A helical minibinder against a bacterial ABM domain-containing protein

The binder covered a surface of the ABM domain-containing protein that ran from a glycine- and proline-bearing loop, across a helical face, to a strand.

Target sequence: MAQVAFHNSYKLKKGVSTAEFVRVVEQLNREYISKQRGYLSFELLVDGETWADITKFETKEDAETFARCGTPNAFAQKFYSFINLNSCTSHLYTIEKTFQ

Starting binder, 79 residues: SKSPLELAIEEANALTERLEAAQKRYPDNQDIADILYDLYRLIIDLHNISDSQYPAVAAETERILKGAREVAAKVDALD

Every structure and effect described here came from a computed prediction, and none was measured. The starting binder met the target mainly through helix 2, with some help from helix 1. Each variant was made from the baseline, the best design at that point, and compared with it. Residues are the binder's unless marked as the target's.

Were the binder to take on D31E+A77E, the predicted result would be essentially unchanged binding. Neither position, in helices 2 and 3 respectively, had a lasting contact with the target before or after. The swaps were not kept.

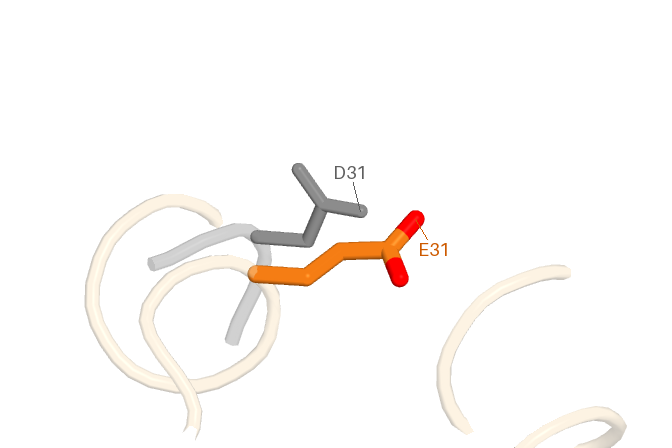
D31E, with the old side chain gray and the new one orange; target residues, blue in other close-ups, were too distant to draw. Each close-up shows one of several predicted models, with close polar atoms joined by dashes; the text follows the consensus of the predictions, so the two can differ.

The Y37H+N48V variant's predicted binding was weaker than the baseline's. In helix 2, Y37 had rested against target T71, P72, Q77 and Y80, whereas the smaller histidine reached only target P72. Valine could not replace N48's hydrogen bond to the target S90 backbone. Bonds from A33 to target Q77 and from H47 to target N86 also disappeared, though H47 found the target C88 backbone. Either swap could have been responsible.

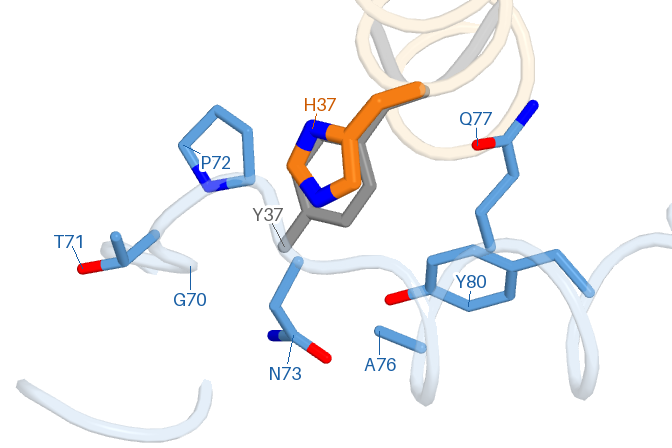
Y37H beside target T71, P72, Q77 and Y80.

Per the model, S3T+Y37F probably did not alter affinity, and the baseline stayed. Position 3 lay in a loop outside the interface. F37 retained the tyrosine's packing and added target G70, suggesting that the ring mattered more than the hydroxyl in this design.

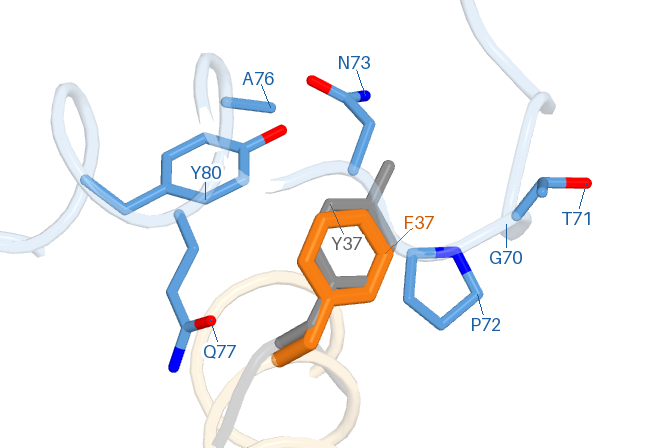
Y37F with target G70, T71, P72, Q77 and Y80.

Introducing N13T+E20N gave far looser predicted binding. In helix 1, N13 had hydrogen-bonded to target N86, and E20 had formed a salt bridge with target K13. Shortening both side chains and removing the charge may have broken these links, but the variant could not be placed reliably on the target.

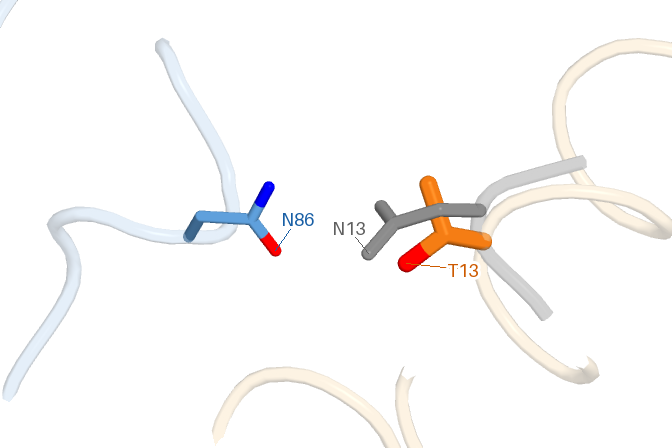
N13T next to target N86.

Predicted binding with Y40Q+N48H improved, and this variant became the baseline. Q40, in helix 2, preserved the tyrosine's packing against target Y80 and L85, while also touching target Q77 and hydrogen-bonding to its backbone. H48 held the bond to the target S90 backbone and laid its ring against target T89. Target Q77 lost its bond to A33 but gained one from Q23, along with packing from L36. Neither swap was tested alone.

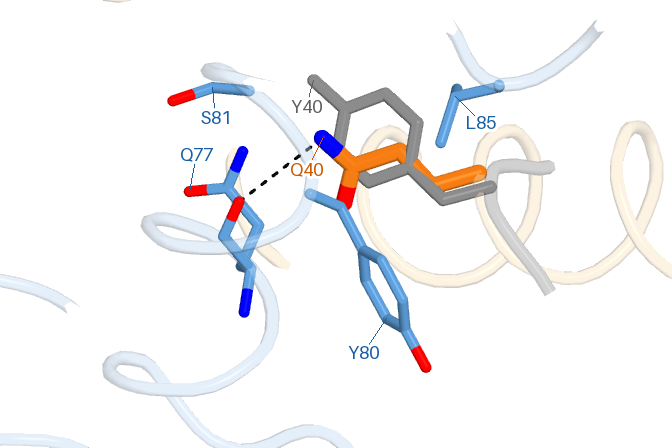
Y40Q among target Q77, Y80, S81 and L85.

The E20L+Q23K variant's predicted affinity sank far below the baseline's. Leucine could not continue E20's salt bridge to target K13, and lysine replaced the helix 1 amide that had bonded to target Q77. Both were plausible causes, although no dependable complex emerged to check them against.

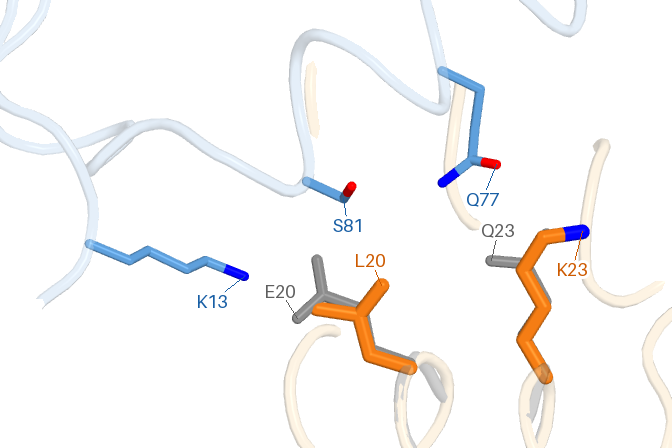
E20L+Q23K laid onto the baseline's pose, near target K13, Q77 and S81.

Had the binder taken on Y37S+Q40I, the expected result was a large loss of binding. Y37 had spanned the target's loop and helix, by now also bonding to the target C69 backbone. Serine was probably too small for that space, and isoleucine lacked the amide that tied Q40 to target Q77. The variant's own contacts were uncertain.

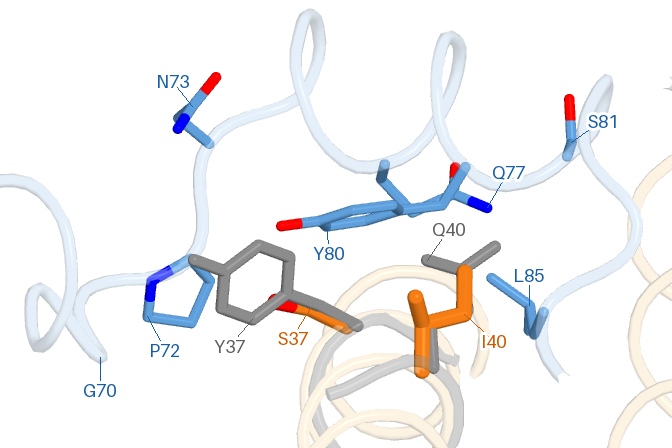
Y37S+Q40I laid onto the baseline's pose, with target P72, Q77, Y80 and L85.

For R41F+I44W, modelled binding was far weaker than the baseline's. In helix 2, R41 had packed against and hydrogen-bonded to target Y80, while I44 nestled among target Y80, L85 and C88. Bulky rings may have crowded this patch while removing a hydrogen-bond donor, but the model found no convincing placement.

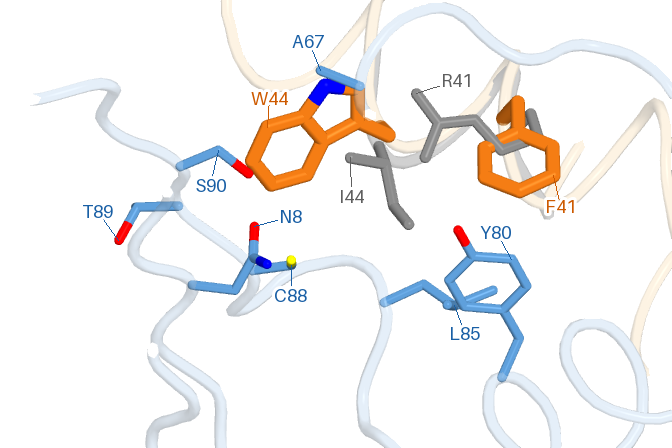
R41F+I44W laid onto the baseline's pose, by target A67, Y80, L85 and C88.

According to the model, N13Y+L36K lowered affinity sharply. A large ring replaced the amide bonded to target N86, and a charge replaced the helix 2 leucine lying against target Q77. Either might have disturbed the fit; how the variant would sit remained unresolved.

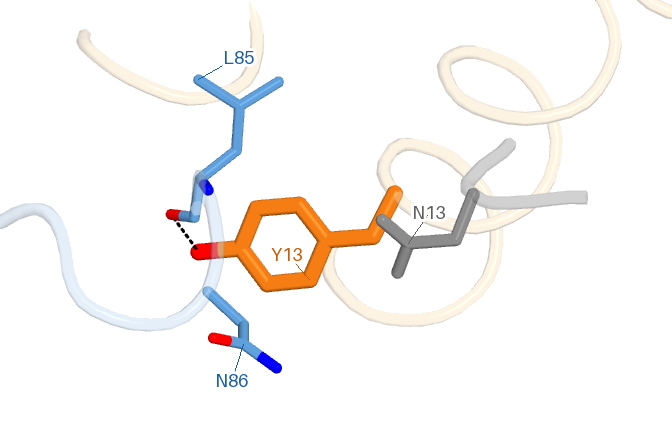
N13Y beside target L85 and N86.

With Q40E+H48Q introduced, computed binding was much looser. Glutamate matched Q40 in shape but would ordinarily be unable to donate a hydrogen bond to the target Q77 backbone. Glutamine at 48 removed the ring that had touched target T89 and bonded to target S90. Without a trustworthy complex, these explanations remained inferences.

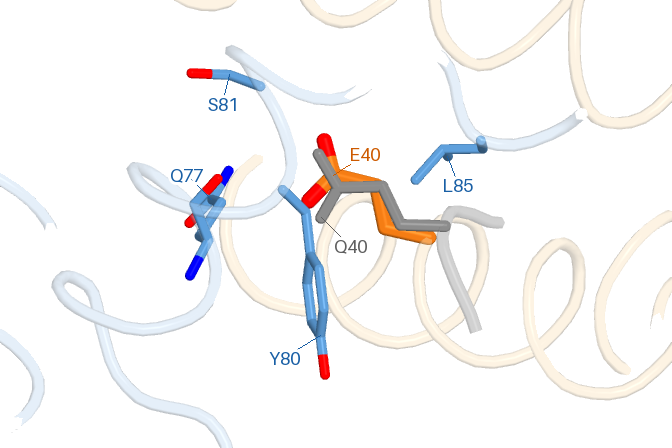
Q40E facing target Q77, Y80, S81 and L85.

Predicted binding with A33L+H47N improved greatly, and both helix 2 swaps entered the baseline. A33 had only grazed target Q77, whereas leucine packed against target A74 and Q77, plausibly burying more surface. N47 kept the histidine's packing and hydrogen bond with target N86. Elsewhere, D34 met target P72 and H48 bonded to the target C88 backbone, while Q40 stopped packing against target Q77. The swaps' separate contributions were unknown.

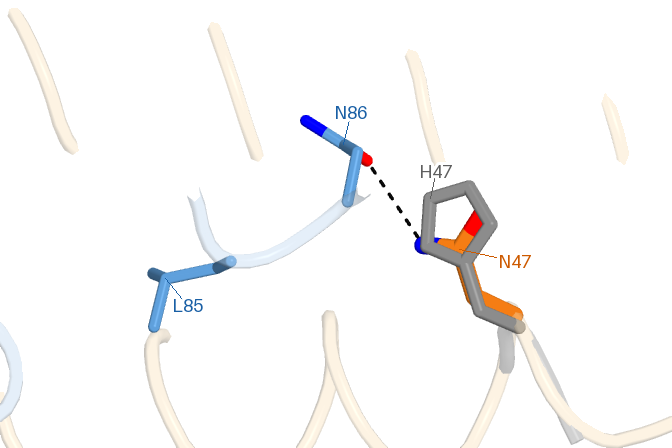
H47N alongside target L85 and N86.

The I43V+I44A variant's expected affinity fell well below the baseline's. V43 still touched target L85 as isoleucine had, but A44 lost target Y80 and L85, retaining only target C88. The bonds from Y37 and Q40 to the target backbone vanished too, as did D34's contact with target P72. Trimming this hydrophobic centre apparently loosened its surroundings.

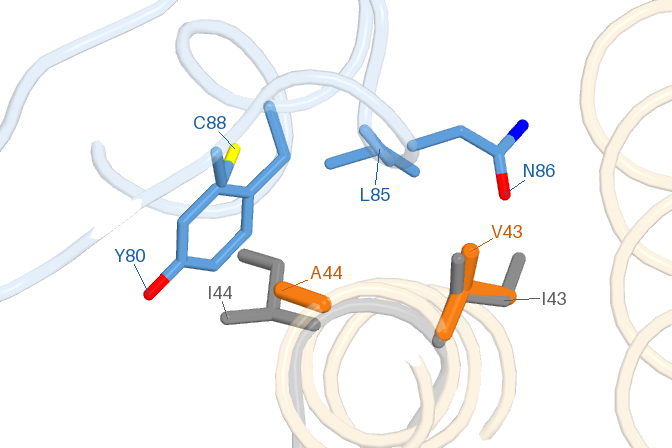
I43V+I44A opposite target Y80, L85, N86 and C88.

Were the binder given I9E+Q40L, a large loss of binding would be expected. I9, in helix 1, had merely brushed target N86, while Q40 had bonded to the target Q77 backbone and lain against target Y80 and L85. Losing that amide or adding a charge at 9 could have hurt, but no reliable arrangement was found.

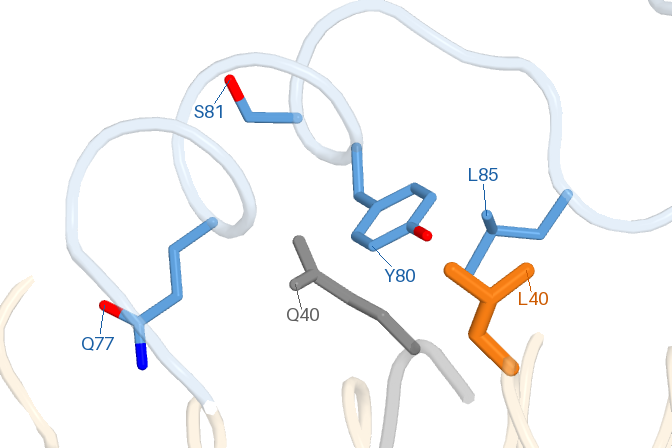
Q40L with target Q77, Y80, S81 and L85.

The D38F+H48N variant's computed binding was stronger than the baseline's, and it was carried forward. In helix 2, D38 had scarcely reached target G70 and P72; phenylalanine packed against both, as flat rings often do with glycine and proline. Position 48 returned to asparagine, keeping the backbone bond to target C88 but giving up target T89 and S90. The new packing may have outweighed those losses, though neither swap was isolated.

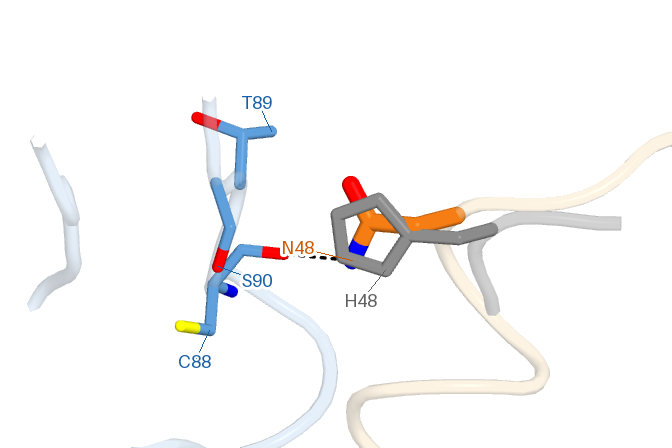
H48N beside target C88, T89 and S90.

Per the model, L33P+Y37F probably lowered affinity. Proline lost L33's contact with target A74, hardly reached target Q77, and may have strained helix 2. F37 kept the ring's packing but could not hydrogen-bond to the target C69 backbone, a bond absent from the baseline when Y37F was first tried.

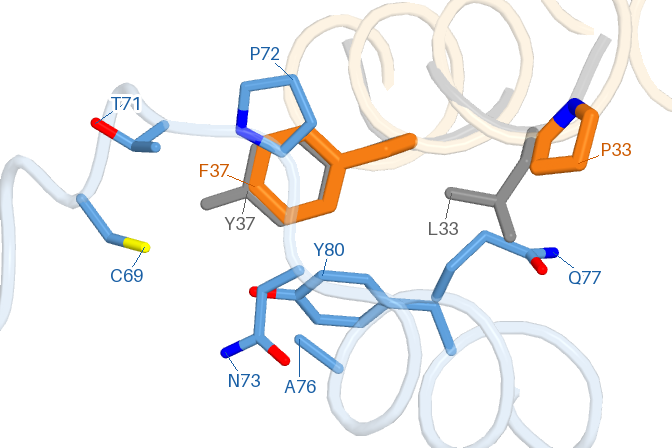
L33P+Y37F near target C69, P72, A76, Q77 and Y80.

Introducing E20D+L36F led to far looser modelled binding. Aspartate kept E20's charge but lost the salt bridge to target K13, presumably for lack of reach. F36 touched target Q77 as leucine had, yet L33 lost target A74, Y37 lost target A76, and Q40 lost its bond to target Q77. N48 gained contacts with target T89 and S90, suggesting that the binder had shifted.

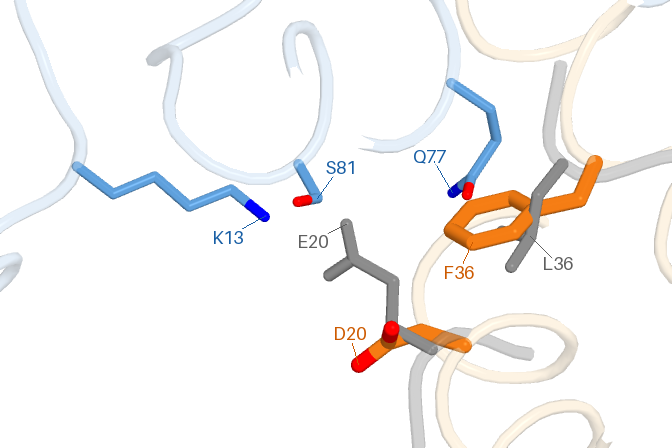
E20D+L36F with target K13, Q77 and S81.

The best design overall carried A33L+D38F+Y40Q+H47N, with position 48 back at its original asparagine. It was predicted to bind far better than the start, through a confidently modelled interface.

Final sequence: SKSPLELAIEEANALTERLEAAQKRYPDNQDILDILYFLQRLIIDLNNISDSQYPAVAAETERILKGAREVAAKVDALD

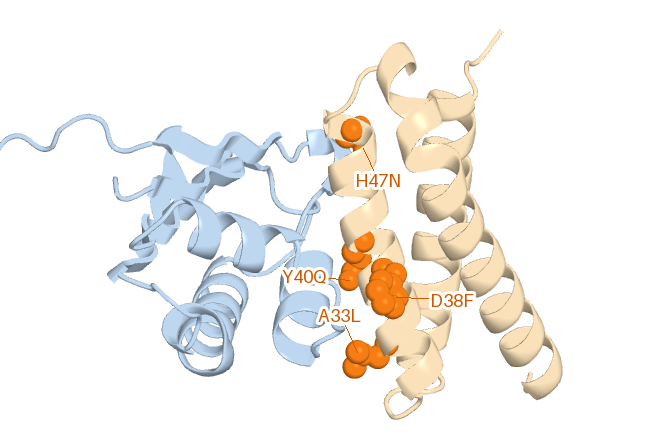
The final complex, with the target pale blue, the binder pale orange and side chains that differ from the start as orange spheres.

The predictions favored an interface carried by helix 2, with branched hydrophobic side chains at 43 and 44 over target Y80, L85 and C88. They also favored aromatic rings at 37 and 38 around target P72, and leucine at 33 against target A74 and Q77. Neutral amides suited the polar contacts: Q23 and Q40 at target Q77, N13 and N47 at target N86, and N48 at the target backbone near the strand, where histidine also served. The best design retained the long acid E20 for target K13, L36 for target Q77, and R41 for target A67 and Y80. Because swaps came in pairs, the warnings about single positions were tentative. The disfavored variants shortened or neutralized E20, replaced N13, L36 or R41, shrank Y37, made Q40 acidic or aliphatic, made I44 much larger or smaller, or put proline at 33.